Nanobody Designs Against a NifU C-Terminal Domain

The target was a NIF system FeS cluster assembly NifU C-terminal domain-containing protein from the Terrabacteria group: MKDKEIEKKINEVLDKIRPYLENDGGSVKFNRYENGVVYVTLVGACAGCPLASSTLEDGIETALVNEIPEVIKVINEN

The starting nanobody was: QVQLVESGGGLVQAGGSLRLSCAASGSLSRYILVGWYRQAPGKQRELVAAIFGDDYITYADSVKGRFTLSRDNAKNTVYLQMNSLKPEDTAVYYCNVASSREYWGQGTQVTVSS

Predicted starting complex, target first:
Amino acid sequence: MKDKEIEKKINEVLDKIRPYLENDGGSVKFNRYENGVVYVTLVGACAGCPLASSTLEDGIETALVNEIPEVIKVINEN
Amino acid sequence: QVQLVESGGGLVQAGGSLRLSCAASGSLSRYILVGWYRQAPGKQRELVAAIFGDDYITYADSVKGRFTLSRDNAKNTVYLQMNSLKPEDTAVYYCNVASSREYWGQGTQVTVSS
């Protein structure tokens, strides 16, 4: 699968997640996809959630890895 | 701001069971994360179990196979069924919901005697 097709699928998954975050003052930004790794930024209020942000990052990774076979890992680049 | 009220804690002997409930003042479906954390004296608060969206449930390794997380959206309530309890499970258990912000209940004490 070409990287642009993988990035399209990544954004489709993130689009399902983003409304939850935006309703409460934050968001998630897609930065890039490289070699099975998805780089994102948790934006706004998300960046200040010390316990839930770790669980949120794990949840995003779980969703992406399960939905997109090529994805291995998600990294938050705050 | 959502309010969360935990119930169902108490004293139980090792090997026993408890069911924790968390009633939310608003819809649980607004939050990407719904679940439970716990904090034992002198330790950091740790994840026990969480639902991510509607699709994924995660458990701490120490509770897998013994604890079950479930949700009733019609009642805005999340449950933690705790079986085969061990003294190591002794902690204050906190209900949590999160999206861009995190919201916590006041906690319910679970004490497992040996």

The site was largely helical, running from the target's Ile17 to Gly26 and from Ala45 to Glu67. The nanobody's CDR1 lay against Tyr20, Thr55 and Leu56, CDR2 covered the helix around Gly59, and CDR3 reached Asp24 and Ala52. All structures and effects on binding came from computation, with nothing measured. Numbering is sequential along each chain. Changed residues are the nanobody's, and the partners they touch are the target's. Each design was built on, and compared with, the best so far, called the working design.

The first design changed Arg30 to Pro and Leu33 to Tyr in CDR1. Arg30 had grazed Tyr20, while Leu33 had rested on Thr55 and Leu56. The result was a predicted loss. Tyr33 also reached Gly59, but the nanobody shifted and its Tyr37 lost a hydrogen bond to Thr55, perhaps because the ring needed more room.

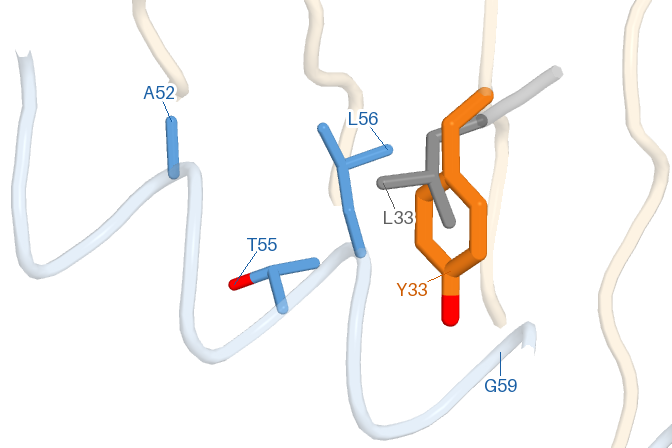
Leu33 to Tyr near the target's Thr55, Leu56 and Gly59, with the old side chain gray, the new one orange and target residues blue. Throughout, dashed lines are the polar contacts of just the one model drawn; the description keeps to bonds found in a majority of the models.

Leu33 to Phe was next paired with Tyr56 to Glu in CDR2. Tyr56 had lain along Thr62, Ala63 and Asn66 and hydrogen-bonded to Glu67. This design was predicted to bind worse. Phe33 traded Leu56 for Gly59, and Glu56 gave up the tyrosine's packing while bringing a negative charge close to Glu67, a likely source of repulsion.

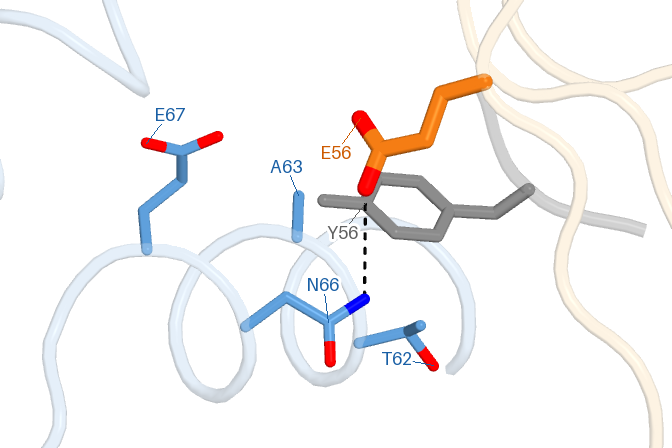
Tyr56 to Glu beside the target's Thr62, Ala63, Asn66 and Glu67.

Ile32, which touched Tyr20, was changed to Val, together with Glu102 to Val in CDR3. Glu102 had contacted Cys49 and Ala52 and hydrogen-bonded to the Ala52 backbone. Predicted affinity was lower. Val32 kept Tyr20, but Val102 retained only Ala52, suggesting that it was too short to cover this patch.

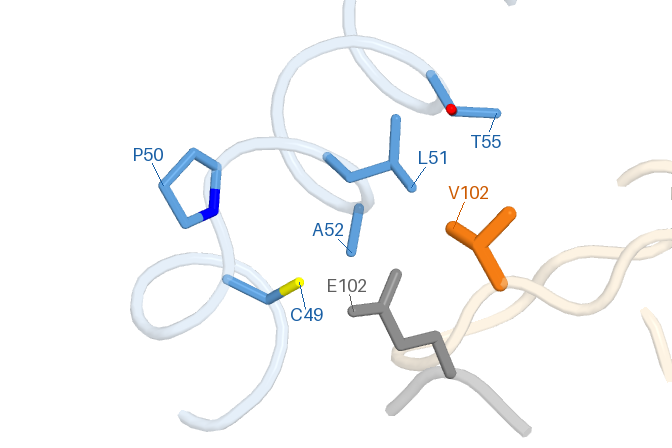
Glu102 to Val near the target's Cys49, Leu51 and Ala52.

Arg30 to Leu accompanied Phe52 to Leu, replacing a CDR2 ring that sat on Ile17, Gly59 and Ile60. The pair came out behind in the prediction. Leu30 made no lasting contact, and Leu52 kept only Gly59. Glycine leaves a hollow on a helix, which the ring probably filled more fully.

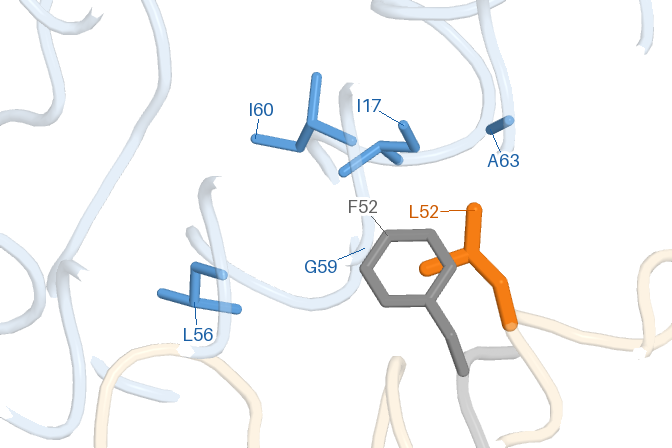
Phe52 to Leu among the target's Ile17, Gly59 and Ile60.

Another design combined Phe52 to Val with Tyr31 to Trp, at a CDR1 position that brushed Tyr20. Predicted binding was about the same. Val52 touched Gly59 and Thr62, and Trp31 skimmed Tyr20 and Asp24. The nanobody's Ile32 picked up Ile17, which may have offset the missing ring.

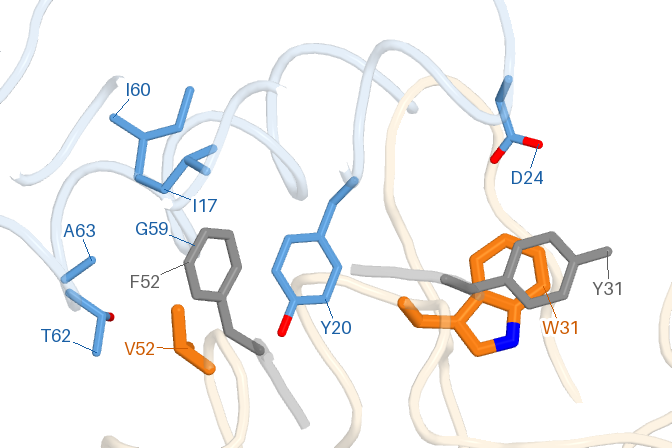
Phe52 to Val and Tyr31 to Trp, with the target's Ile17, Tyr20, Asp24, Gly59 and Thr62.

Leu33 to Lys and Phe52 to Ile together altered the contacts with Thr55, Leu56, Ile17 and Ile60. They were predicted to diminish binding. Lys33 scarcely reached Thr55, and Ile52 lay on Gly59 and Thr62. The nanobody moved and lost hydrogen bonds to Thr55 and Glu67, possibly because a charge suited this mostly nonpolar surface poorly.

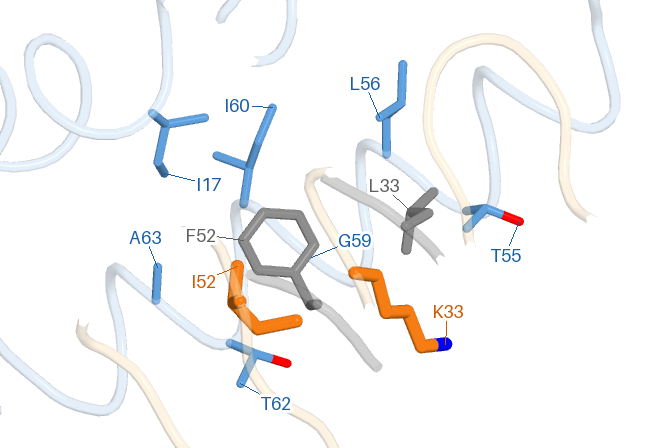
Phe52 to Ile and Leu33 to Lys, with the target's Ile17, Thr55, Leu56, Gly59 and Ile60.

Ser29 to Ala and Ile32 to Leu both concerned residues facing Tyr20, the serine only loosely. The prediction was essentially unchanged. Leu32 extended to Ile17 and Leu56, but the nanobody's Ser99 lost its hydrogen bond to Asp24, so the effects may have cancelled.

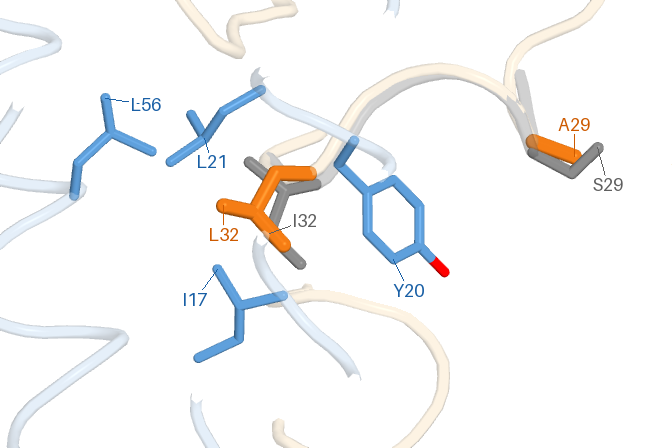
Ile32 to Leu and Ser29 to Ala near the target's Ile17, Tyr20 and Leu56.

In CDR3, Ala98 to Gly was combined with Glu102 to Leu. Ala98 had only grazed Ala52, whose backbone bonded to Glu102. This gave a predicted gain and became the working design. Gly98 had no steady partner, while Leu102 settled on Leu51 and Ala52, and the nanobody's Tyr37 also met Leu51. Nonpolar packing apparently outweighed the lost hydrogen bonds, although the glycine may have contributed.

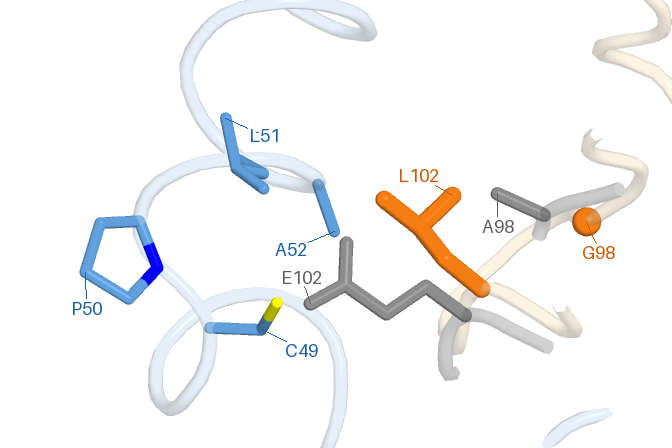
Glu102 to Leu and Ala98 to Gly beside the target's Cys49, Leu51 and Ala52.

Leu33 to Met and Phe52 to Ser followed, replacing the residues over Thr55 and Leu56 and over the Gly59 hollow. The predicted loss was large. No reliable binding arrangement emerged, so contacts could not explain it, though serine offers little to cover a hydrophobic surface.

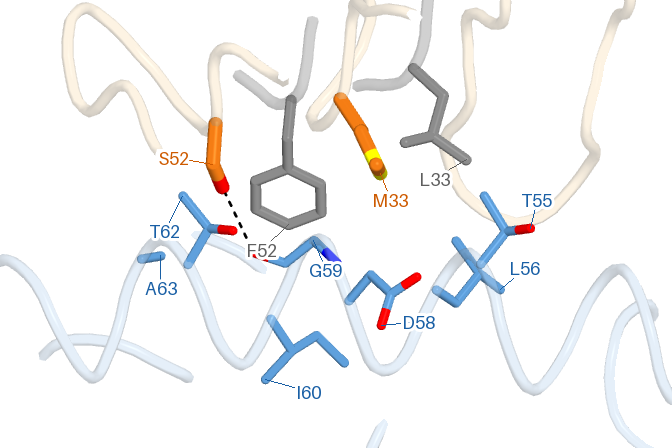
Phe52 to Ser and Leu33 to Met, with the target's Thr55, Leu56, Gly59 and Ile60.

Within CDR2, Tyr56 was changed to Ile and Thr58 to Leu. The tyrosine had stretched from Thr62 to Glu67, whereas the threonine hardly met Thr62. Predicted affinity was much higher, and both changes entered the working design. Ile56 held only Thr62 and Ala63, but Leu58 lay against Asp58 and Gly59, plausibly extending the nonpolar cover of that helix.

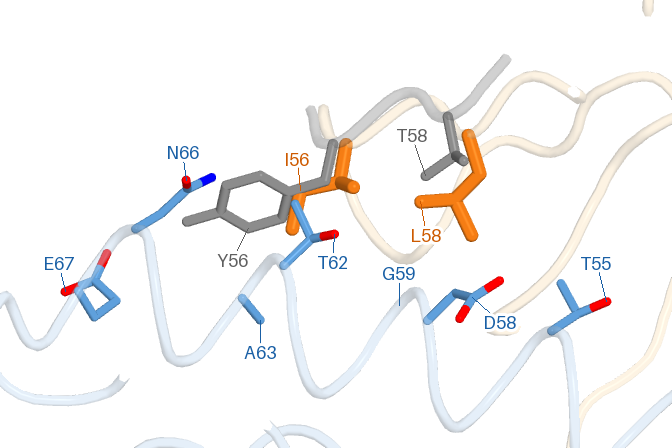
Tyr56 to Ile and Thr58 to Leu along the target's Asp58, Gly59, Thr62 and Ala63.

Phe52 to Asn, over Ile17, Gly59 and Ile60, was tried with Gly98 to Thr, where there had been no stable contact. The design fell far behind in the prediction, and its placement was uncertain. A polar amide in the hollow or crowding within CDR3 could have been responsible.

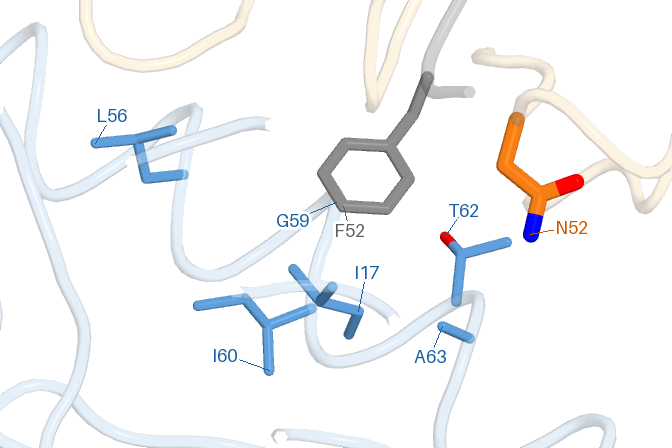
Phe52 to Asn near the target's Ile17, Gly59 and Ile60.

Tyr31 to Trp, at the edge of Tyr20, returned alongside Leu58 to Phe, over Asp58 and Gly59. Predicted affinity held level. Trp31 stayed peripheral, and Phe58 kept the leucine's partners and added Thr62, suggesting that either hydrophobic shape fitted there.

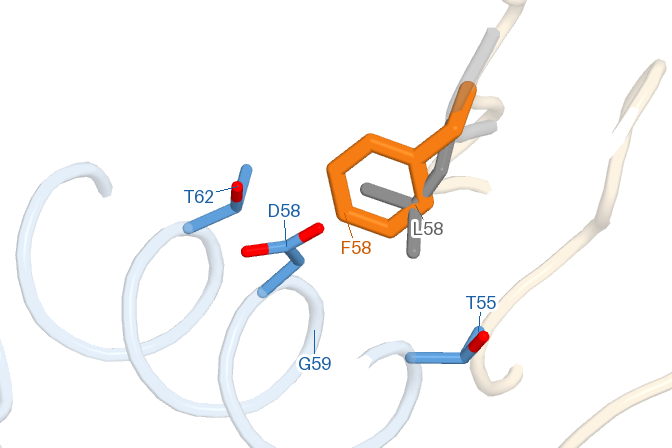
Leu58 to Phe beside the target's Asp58, Gly59 and Thr62.

Phe52 to Met and Gly98 to Lys again altered the ring in the hollow and the glycine that lacked a partner. The design was predicted to bind far worse and could not be placed with confidence. Methionine lacks the ring's flat face and lysine adds bulk and charge, but their effects could not be separated.

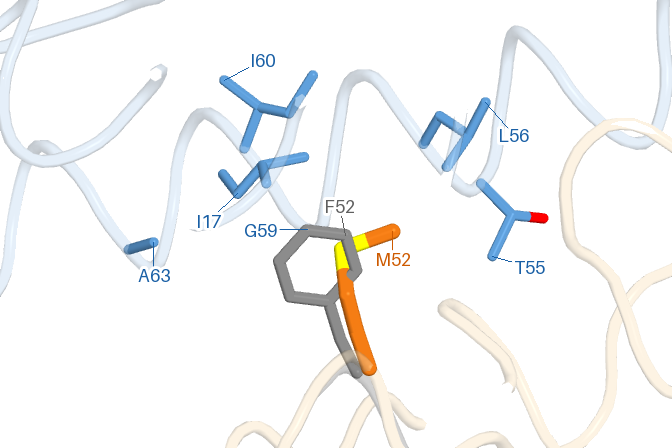
Phe52 to Met laid onto the earlier design's pose, with the target's Ile17, Gly59 and Ile60.

Val34 to Thr, at a CDR1 position without a steady partner, accompanied Ile56 to Tyr, over Thr62 and Ala63. The prediction showed no clear difference. Thr34 stayed out of contact, while Tyr56 recovered Asn66 and the bond to Glu67. This hinted that the earlier predicted gain owed more to Leu58 than to Ile56.

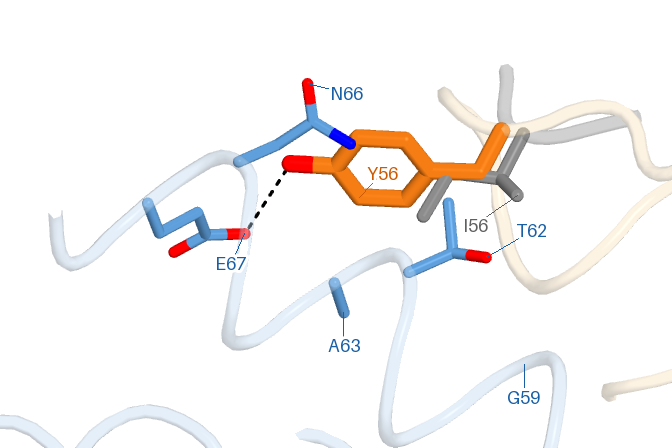
Ile56 to Tyr along the target's Thr62, Ala63, Asn66 and Glu67.

Leu33, still on Thr55 and Leu56, was changed to Ser, and Asp54, a CDR2 residue with no regular contact, to Glu. The pair was predicted to boost binding and was carried into the working design. Ser33 only brushed Thr55, Glu54 remained free, and the nanobody's Leu102 gained Cys49. These contacts did not readily explain the result, though a small residue may have let its neighbours settle.

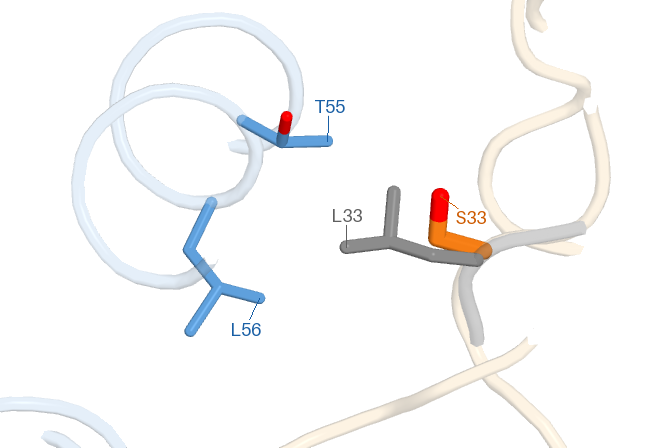
Leu33 to Ser beside the target's Thr55 and Leu56.

Ser29 to Trp, near Tyr20, was joined by Arg101 to Trp in CDR3. Arg101 had hydrogen-bonded with Asp24 and rested on Ala45. Predicted affinity was much lower. Trp29 found no partner, Trp101 turned to Cys49 and Ala52, and the nanobody's Ser100 lost its bond to the Leu21 backbone. Disruption of the polar network around Asp24 was the likely cause.

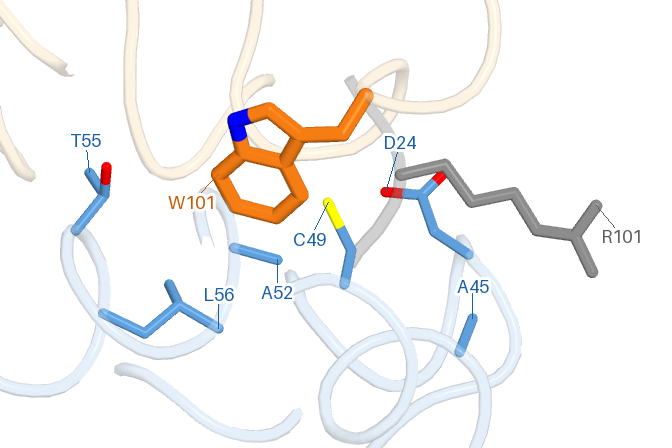
Arg101 to Trp among the target's Asp24, Ala45, Cys49 and Ala52.

Phe52 to Leu and Leu102 to Phe exchanged the side chains covering Ile17, Leu56, Gly59 and Ile60 and those covering Cys49, Leu51 and Ala52. A large predicted loss followed. Leu52 let go of both isoleucines, and Phe102 kept only Ala52, suggesting that shape mattered as well as hydrophobicity.

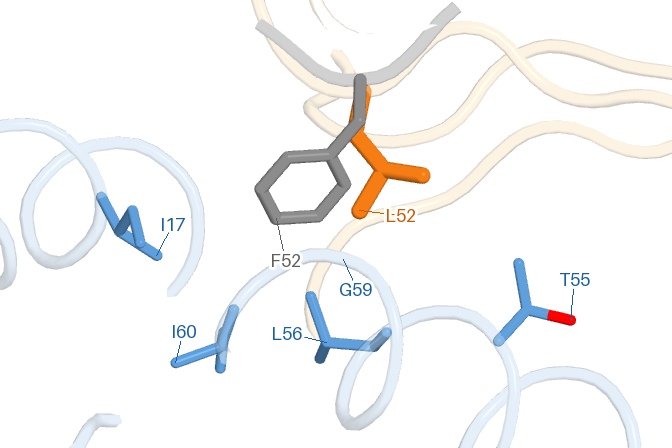
Phe52 to Leu near the target's Ile17, Leu56, Gly59 and Ile60.

Ser29 to Ala, beside Tyr20, was combined with Leu102 to Glu, on the Leu51 patch. This came out far behind in the prediction. Ala29 still grazed Tyr20, while Glu102 regained the Ala52 backbone bond but left Leu51, and the nanobody's Ser100 and Tyr103 lost bonds to Asp24. Since Ala29 had been tolerated earlier, the glutamate was the probable cause.

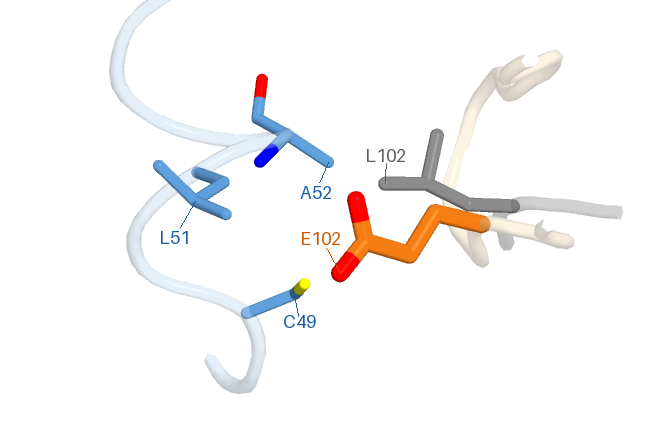
Leu102 to Glu beside the target's Cys49, Leu51 and Ala52.

Ile56 to Tyr, over Thr62 and Ala63, was also paired with Leu102 to Glu, over Cys49, Leu51 and Ala52. The design was predicted to bind much worse. Tyr56 bonded to Glu67, and Glu102 again abandoned Leu51. With Tyr56 previously tolerated, this reinforced the case for leucine at position 102.

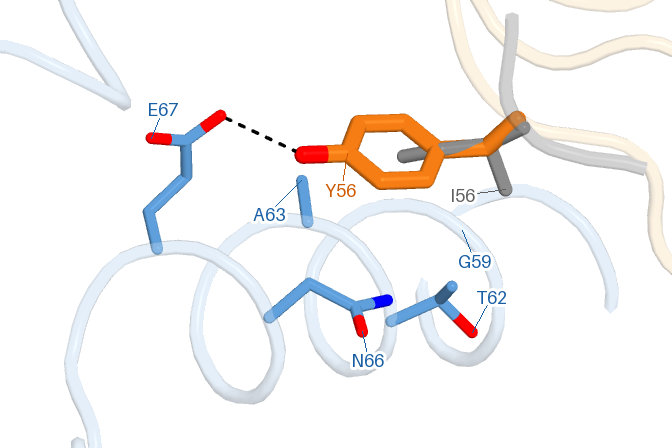
Ile56 to Tyr near the target's Thr62, Ala63, Asn66 and Glu67.

The best design overall carried Ser33, Glu54, Ile56, Leu58, Gly98 and Leu102. It had a confidently modelled interface and was predicted to bind far better than the starting nanobody. Its sequence was: QVQLVESGGGLVQAGGSLRLSCAASGSLSRYISVGWYRQAPGKQRELVAAIFGEDIILYADSVKGRFTLSRDNAKNTVYLQMNSLKPEDTAVYYCNVGSSRLYWGQGTQVTVSS

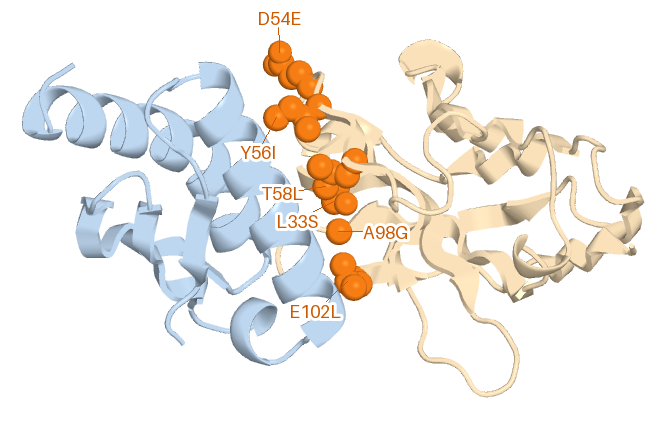
The final complex, with the target pale blue, the nanobody pale orange and side chains that differ from the start as orange spheres.

The predictions favored a binder with well-fitted hydrophobic side chains on the target's helices. The nanobody's Phe52 suited the hollow formed by Ile17, Leu56, Gly59 and Ile60, and only valine, paired with Trp31, replaced it without a predicted loss. Leucine or phenylalanine at position 58 covered the target's Asp58 and Gly59, and isoleucine or tyrosine at 56 covered Thr62 and Ala63. Leu102, supported by the framework's Tyr37, Arg45 and Trp104, suited the patch around Leu51. The target's Asp24 called for hydrogen bonds, supplied by Ser100, Arg101 and Tyr103, and small residues were favored at nanobody positions 33 and 98. Although every change was tested in a pair, the predictions argued against polar residues at 52, a negative charge at 56, glutamate, valine or phenylalanine at 102, rings or lysine at 33, and tryptophan in place of Arg101.